# Nanobody swaps against 6-carboxy-5,6,7,8-tetrahydropterin synthase

Target, bacterial 6-carboxy-5,6,7,8-tetrahydropterin synthase: MFEIEVELSFSSAHYLRGYKGKCESLHGHNWRVKATVSGKELNKEGLLLDFKELKERLRNVLEELDHKNLNEISYFKKVNPTSENIAKFIFDKLKREIIKGKLKKITVWESDNSSASYYEE

Starting nanobody (each chain numbered sequentially): QVKLEESGGGSVQAGGSLRLSCAASGHTFSDYAMGWFRQVPGKEREGVARIFVGFNIPWYADSVRDRFTISQDNAKNTVYLQMNSLKLEDTAIYYCTLGDFERSGDAEEYEVWGQGTQVTVSS

Here is the predicted structure of the unmutated complex.
């Protein structure tokens, strides 16, 4: 079983509804995002999936979030834009774009030392 | 060293308007927030409005929503607070602040503060 990973980042503002504390008020994060794809088979060049292609597809998903107020995005009007829900949103969107291998995990860091992941399998 | 140059303020009758300006220089943040807190003597500072510079995403306290408008001029590193329909309770010292993009609404999280500008609303 092979895995590849790529990392990109985006910046956005959010707040958490019903939460007491700092996250109650609108504030920003520079989110770091890692996508992990797995698979058993390589192509003729020995690649599971081209890093540039995976980055491009991830970048397109992140552009939906970048420089936005996440609470104004329709998906996040229904659920709080927590790191967990952001990871799931990115996973579900990117999964539909992966045609070779399987999207295994999305990890988002809201800070250097705090992260959340969503994965399937 | 980060510097904030504030202007505007003064006295106005209730229902009137004033415009505050705050120009920033010397900061190294790539993404940052600018805005105003206000303080009535003897009371805690409260957030009024802020804008995430470059994103053009404003935030307003409920007490000023729909009456105040914050805006930015990126070319001049300046933000403006247009204060319309001023009320007696808007009388306060208004402090321009600048902080990292990740700062929340708490005054204790902001390290850079202007000298303060008096706004006085009379009946």
């Amino acid at each position: 079983m092979f895995e590849i990973e790529v990392e990109l980042s985006f910046s956005s503002a959010h707040y958490l509804r019903g939460y007491k504390g700092k996250c109650e008020s609108l504030h920003g994060h520079n989110w770091r995002v890692k996508a992990t794809v797995s698979g058993k088979e390589l192509n003729k060049e020995g690649l599971l999936l081209d890093f540039k292609e995976l980055k491009e597809r991830l970048r397109n998903v992140l552009e939906e979030l970048d420089h936005k107020n996440l609470n104004e995005i329709s998906y996040f009007k229904k659920v709080n834009p927590t790191s967990e829900n952001i990871a799931k949103f990115i996973f579900d969107k990117l999964k539909r774009e992966i045609i070779k291998g399987k999207l295994k995990k999305i990890t988002v860091w809201e800070s250097d030392n705090s992260s959340a992941s969503y994965y399937e399998e | 060293q980060v510097k904030l140059e504030e202007s505007g303020g003064g006295s106005v009758q209730a229902g009137g308007s004033l415009r505050l300006s705050c120009a920033a220089s010397g900061h190294t943040f790539s993404d940052y927030a600018m805005g105003w807190f206000r303080q009535v003597p003897g009371k805690e500072r409260e957030g009024v409005a802020r804008i995430f510079v470059g994103f053009n995403i404003p935030w307003y306290a409920d007490s000023v929503r729909d009456r105040f408008t914050i805006s930015q001029d990126n070319a001049k590193n300046t933000v403006y607070l247009q204060m319309n329909s001023l009320k007696l309770e808007d009388t306060a010292i208004y402090y321009c602040t600048l902080g990292d993009f990740e700062r929340s609404g708490d005054a204790e999280e902001y390290e850079v503060w202007g000298q303060g500008t008096q706004v006085t609303v009379s009946s």

All structures and binding outcomes here were predicted, with no experimental measurement behind them.

## CDR2 and neighboring loops

The I57Y variant looked, as modelled, like a worse binder than its parent, the starting nanobody. Ile57, in CDR2, had rested against the target's Lys68 and Asn69, and with tyrosine the complex could not be placed reliably. A rigid ring may have fitted this target loop less well than an aliphatic chain. The swap was dropped.

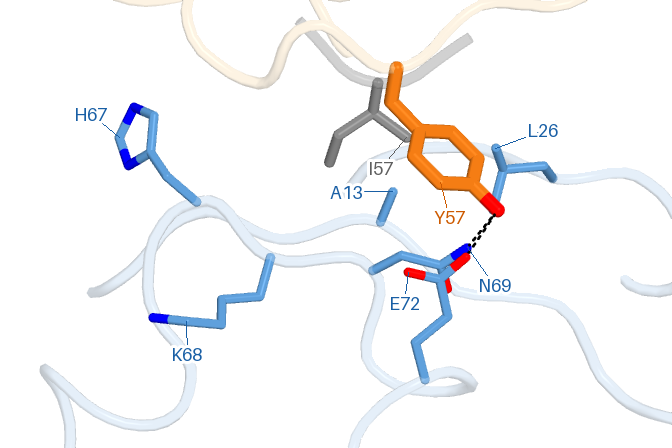
I57Y near target Leu26, His67, Lys68 and Asn69, with the old side chain gray, the new one orange and target residues blue. In every panel, a dashed line is a polar contact in that particular model; the description keeps to bonds found in a majority of the models.

D31S/I57H appeared detrimental to predicted binding and was set aside. In the parent, Asp31 of CDR1 only grazed target Ser11, Asn30 and His67, while Ile57 met Lys68 and Asn69. The candidate gave no trustworthy pose. A ring at position 57 was again a suspect, though the serine could not be cleared.

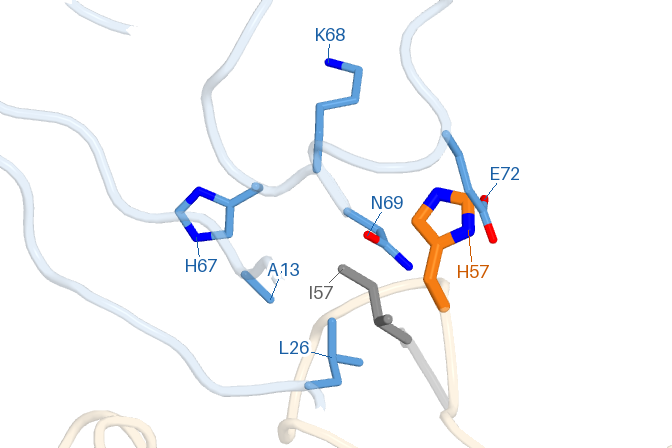
I57H with target Leu26, His67, Lys68 and Asn69.

F55R/R103N/S104E was predicted, relative to the parent, to hinder binding. Phe55 in CDR2 had covered target Ser11, Ser12 and His67. In CDR3, Arg103 had brushed target Leu26 and His27, and Ser104 had brushed Lys22 and His27. No dependable pose emerged. Trading a flat, nonpolar ring for a charged chain may have been costly, but the three swaps were not separated, and none was kept.

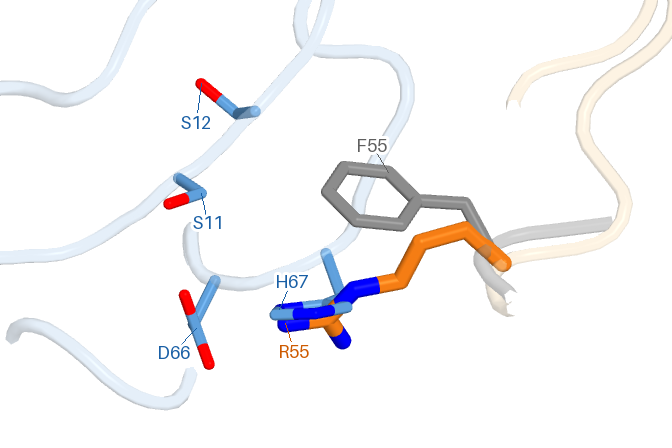
F55R, laid onto the parent's pose, with target Ser11, Ser12, Asp66 and His67.

## CDR3 and the target's Lys22–Asn30 stretch

For E109D against the parent, the computed outcome was flat for binding. Glu109 in CDR3 had lain against target Lys22 and formed a salt bridge with it. The shorter aspartate kept the bridge without the packing, which suggested that the extra length added little. The parent retained glutamate.

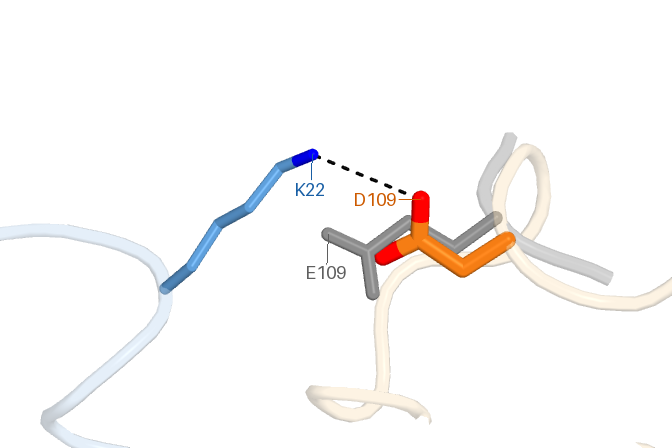
E109D with target Lys22.

The R103A variant looked like a better binder than the parent in the prediction. Arginine and alanine alike made only glancing contact with target Leu26 and His27, and the binder's Glu102 lost its packing against target Gly28, so the contacts did not explain the gain. Shedding a long, flexible side chain that did little may have helped CDR3 settle. This candidate became the parent.

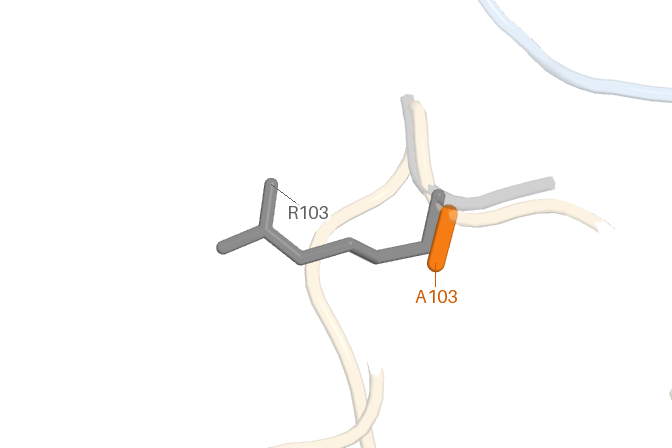
R103A, with no target residue close enough to be drawn.

F55L/W59I/F101Y appeared strongly detrimental to modelled binding and was discarded. It altered three aromatic contacts: Phe55 against target Ser11 and His67, Trp59 of CDR2 against Leu26, and Phe101 of CDR3 against Ser12, Gly28 and His29. The backbone of Phe101 had also hydrogen-bonded to that of Gly28. The candidate could not be positioned with confidence. Lost ring surface or the added hydroxyl could each have contributed.

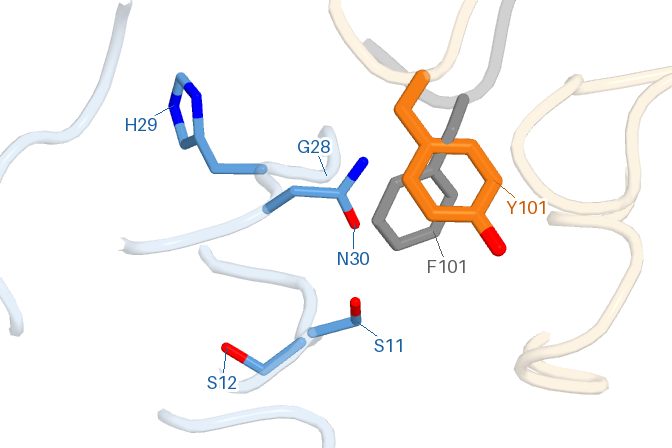
F101Y with target Ser11, Ser12, Gly28, His29 and Asn30.

G105M was expected to harm binding relative to the parent, and it was not kept. Either residue at this CDR3 position only skimmed target Ser25. Elsewhere, the binder's Arg50 lost its hydrogen bond to Ser25, and Phe101 came away from Ser12. Glycine allows backbone shapes that other residues resist, so methionine may have disturbed the loop while adding no useful contact.

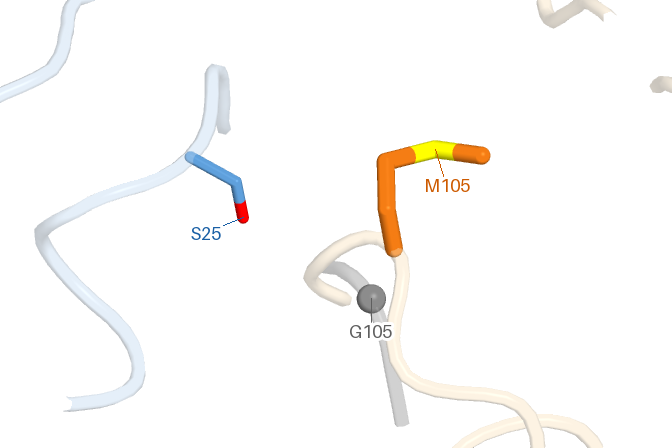
G105M with target Ser25.

Computed against the parent, G54N/E102R/S104R came out positive for binding. Ser104 had leaned on target Lys22, whereas Arg104 formed a salt bridge with Glu24 and both hydrogen-bonded to and lay against His27. Arg102 settled onto target Gly28, where glutamate had only skirted His27 through Asn30. Asn54 in CDR2 grazed target His67, while glycine had made no lasting contact. The binder's Phe55 gained target Ala13, and Phe101 exchanged Ser12 for Asn30.

Arginine's reach and charged, flat tip plausibly suited an acid and a histidine together, although no swap was isolated. All three passed into the new parent.

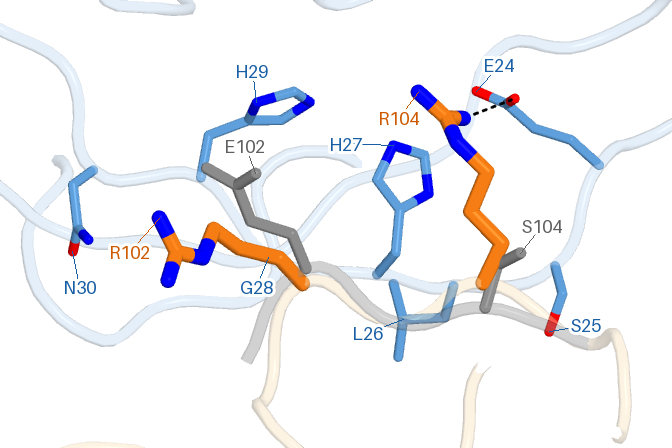
S104R and E102R with target Glu24 through Asn30.

The F101I variant was predicted to be neither a better nor a worse binder than the parent. Isoleucine kept the backbone hydrogen bond to target Gly28 and the packing against Gly28 and His29, but gave up Ser11 and Asn30. The binder's Asp31 and Arg102 gained hydrogen bonds to Asn30, possibly compensating, while Arg102 left Gly28. A ring therefore seemed dispensable here, though the parent kept Phe101.

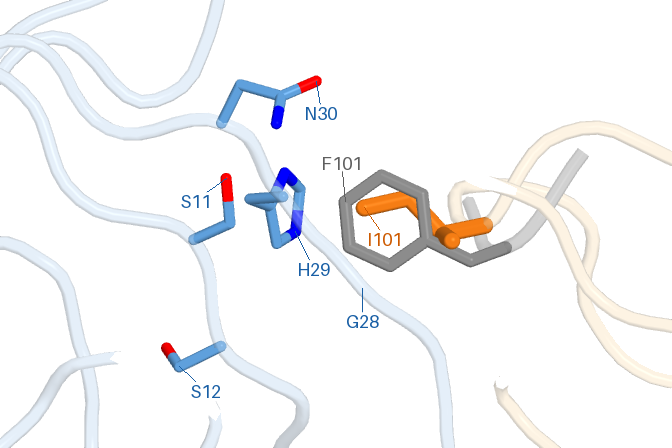
F101I with target Ser11, Ser12, Gly28, His29 and Asn30.

## The three loops around the target's strands

I57M appeared inconsequential for predicted binding. Methionine met target Lys68 and Asn69 as isoleucine had, although the binder's Phe55 lost touch with Ala13. A flexible, nonpolar chain could apparently follow the target surface in a way the rings had not. Ile57 stayed.

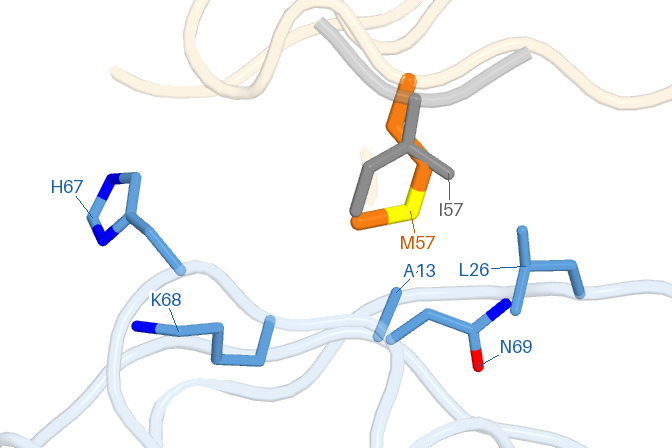
I57M with target Ala13, Leu26, His67, Lys68 and Asn69.

Relative to the parent, F101H was predicted to be severely detrimental to binding and was rejected. Phe101 had spanned target Ser11, Gly28, His29 and Asn30 and paired its backbone with Gly28. Histidine yielded no reliable pose. Since isoleucine had been tolerated, nonpolar character probably mattered more than aromaticity: histidine's nitrogens need hydrogen-bond partners when buried. The earlier candidate carrying tyrosine fitted this reading without proving it.

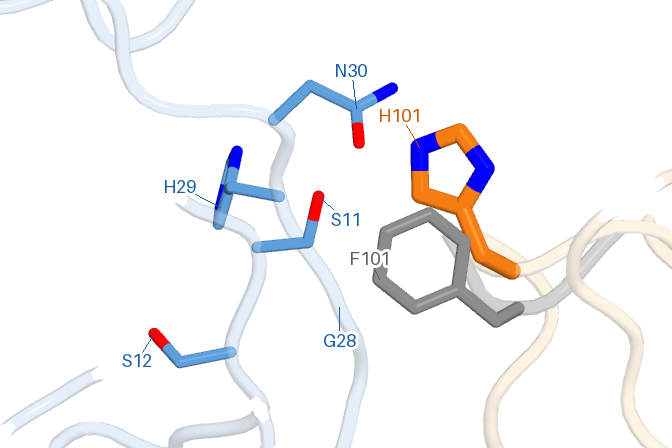
F101H, laid onto the parent's pose, with target Ser11, Ser12, Gly28, His29 and Asn30.

For D31K, the computed comparison with the parent was positive for binding. Asp31 in CDR1 had hovered at the edge of target Ser11, Asn30 and His67, whereas lysine lay properly against Ser11. No salt bridge appeared, so the longer hydrocarbon stem may have supplied the benefit, though the reversed charge could also have mattered. Lys31 was carried forward.

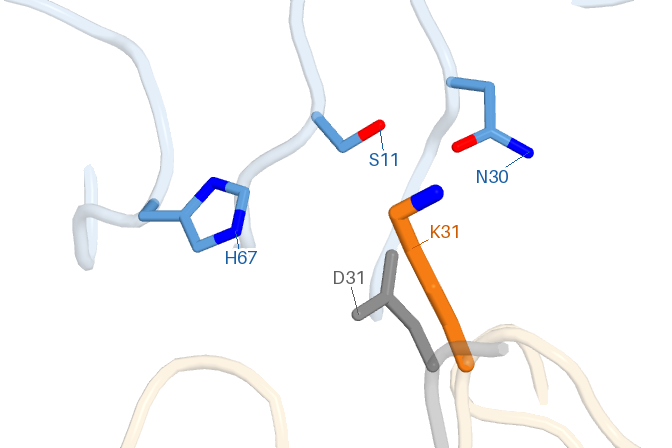
D31K with target Ser11, Asn30 and His67.

The R50K variant looked, in the model, like neither a better nor a worse binder than the parent. Arg50 in CDR2 had hydrogen-bonded to target Ser25 and to the backbone of Leu26. Lysine kept only the Leu26 bond, while the binder's Phe52 gained contact with Ala13. A long hydrogen-bond donor reaching that backbone seemed sufficient. The parent kept arginine.

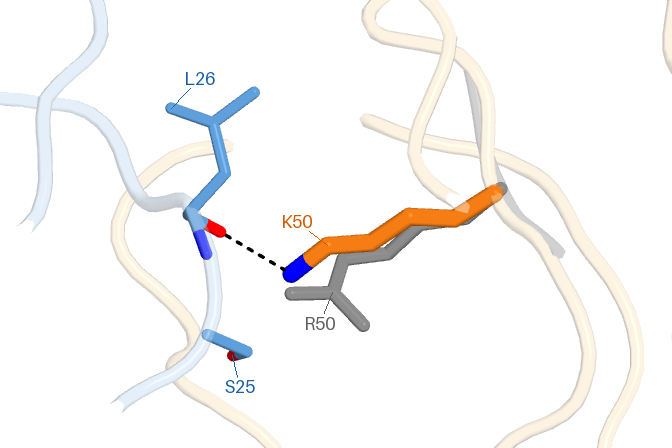
R50K with target Ser25 and Leu26.

R50P/F52V/F55S appeared highly detrimental to predicted binding and went no further. In CDR2, Arg50 had supplied hydrogen bonds to target Ser25 and Leu26, Phe52 had covered Leu26 and His27, and Phe55 had covered Ser11, Ser12 and His67. No credible pose was obtained. Proline cannot donate hydrogen bonds, and valine and serine are much smaller than phenylalanine, so the trio probably stripped much of this loop's binding surface.

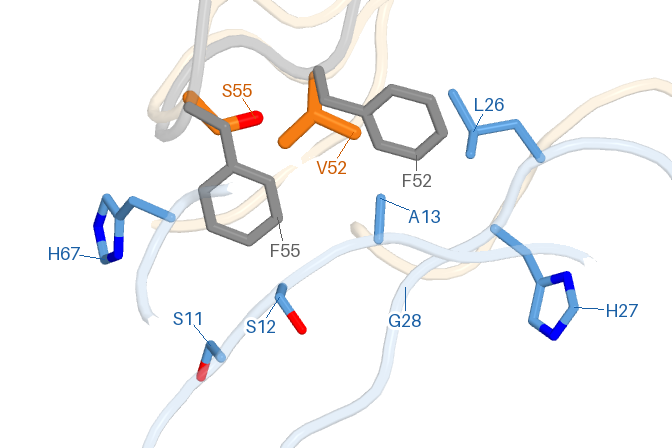
F55S and F52V, laid onto the parent's pose, with target Ser11, Ser12, Ala13, Leu26, His27 and His67.

R50V/R104Y was expected, relative to the parent, to impair binding greatly, and it was dropped. Val50 made no lasting contact, forfeiting the hydrogen bonds to target Ser25 and Leu26. Tyr104 lay against target Lys22, Cys23 and His27, but lacked arginine's salt bridge to Glu24, its hydrogen bond to His27 and the bond from its backbone to Ser25. The binder's Glu109 regained a salt bridge with Lys22. These gains apparently could not replace the lost polar network, though neither swap was tested alone.

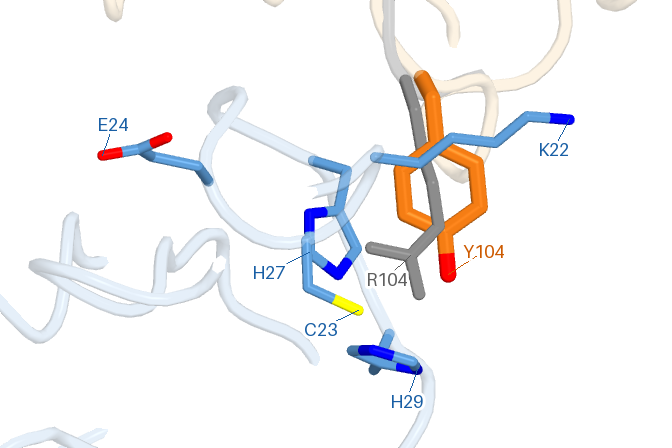
R104Y with target Lys22, Cys23, Glu24, His27 and His29.

## In and behind the contact surface

Computed against the parent, A33V/D106G was positive for binding, and both swaps were adopted. Neither position 33 in CDR1 nor position 106 in CDR3 touched the target consistently, before or after. The only new contact was between the binder's Phe52 and target Ala13. The effect was presumably indirect, with valine perhaps bracing the loops or glycine easing a turn, but the contacts could not settle this.

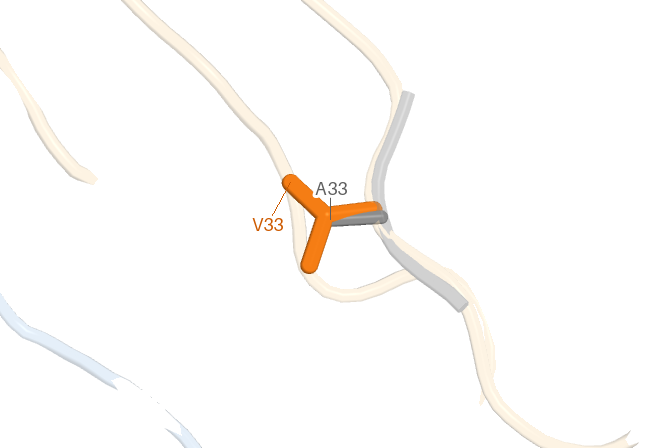
A33V, with no target residue close enough to be drawn.

The F52M/I57L variant was modelled as a worse binder than the parent and was not kept. Met52 reached target Ala13, Leu26 and His27, just as phenylalanine had. Leu57 held Asn69 but lost Lys68, which both isoleucine and methionine had contacted. Leucine's different branching may have been responsible, or methionine may have filled position 52 less snugly than a ring.

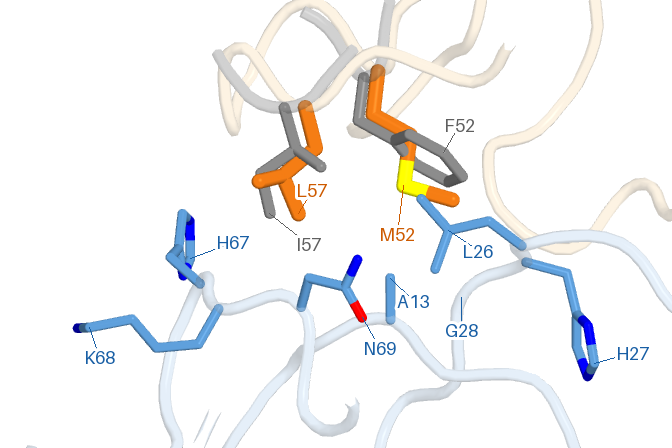
F52M and I57L with target Ala13, Leu26, His27, Lys68 and Asn69.

## The resulting complex

The best design carried D31K/A33V/G54N/E102R/R103A/S104R/D106G. It was predicted to bind far better than the starting nanobody, with a confidently modelled interface.

Final nanobody: QVKLEESGGGSVQAGGSLRLSCAASGHTFSKYVMGWFRQVPGKEREGVARIFVNFNIPWYADSVRDRFTISQDNAKNTVYLQMNSLKLEDTAIYYCTLGDFRARGGAEEYEVWGQGTQVTVSS

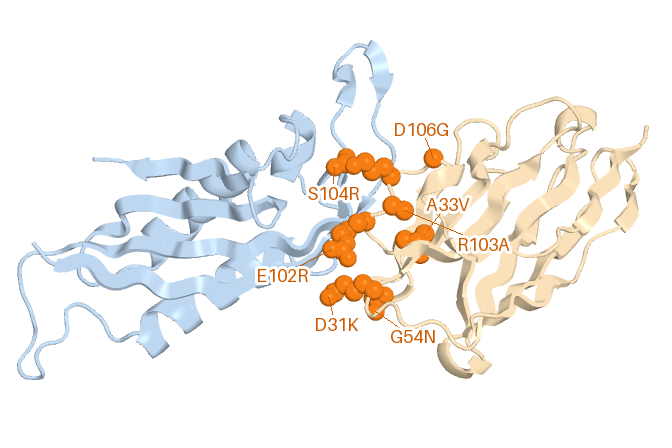
The whole final complex, with the target pale blue, the binder pale orange and side chains that differ from the start as orange spheres.

## What the predictions favored for this target

The predictions favored a largely nonpolar binder surface with long, basic side chains making the polar links. In CDR2, Phe52 covered target Ala13, Leu26 and His27, Phe55 covered Ser11, Ser12 and His67, and Trp59 met Leu26. Every candidate replacing these rings fared worse, though always with other swaps present. Position 57 suited isoleucine or methionine against target Lys68 and Asn69. Position 101 suited phenylalanine or isoleucine over target Gly28 and His29, with its backbone bonded to Gly28.

For the polar links, the models favored arginine or lysine at position 50, reaching the target's Leu26 backbone, and arginine at 104, engaging Glu24 and His27. Lysine at 31, against target Ser11, and alanine at 103 each helped on their own. Asn54, Arg102 and Arg104 were supported only as a group, as were Val33 and Gly106. Position 109 accepted either acid.

The predictions argued against tyrosine at 57, histidine at 101 and methionine in place of Gly105. Less certainly, because the swaps came in combinations, they also disfavored histidine or leucine at 57, tyrosine at 101, shrinking the CDR2 aromatics and removing the positive charges at 50 and 104.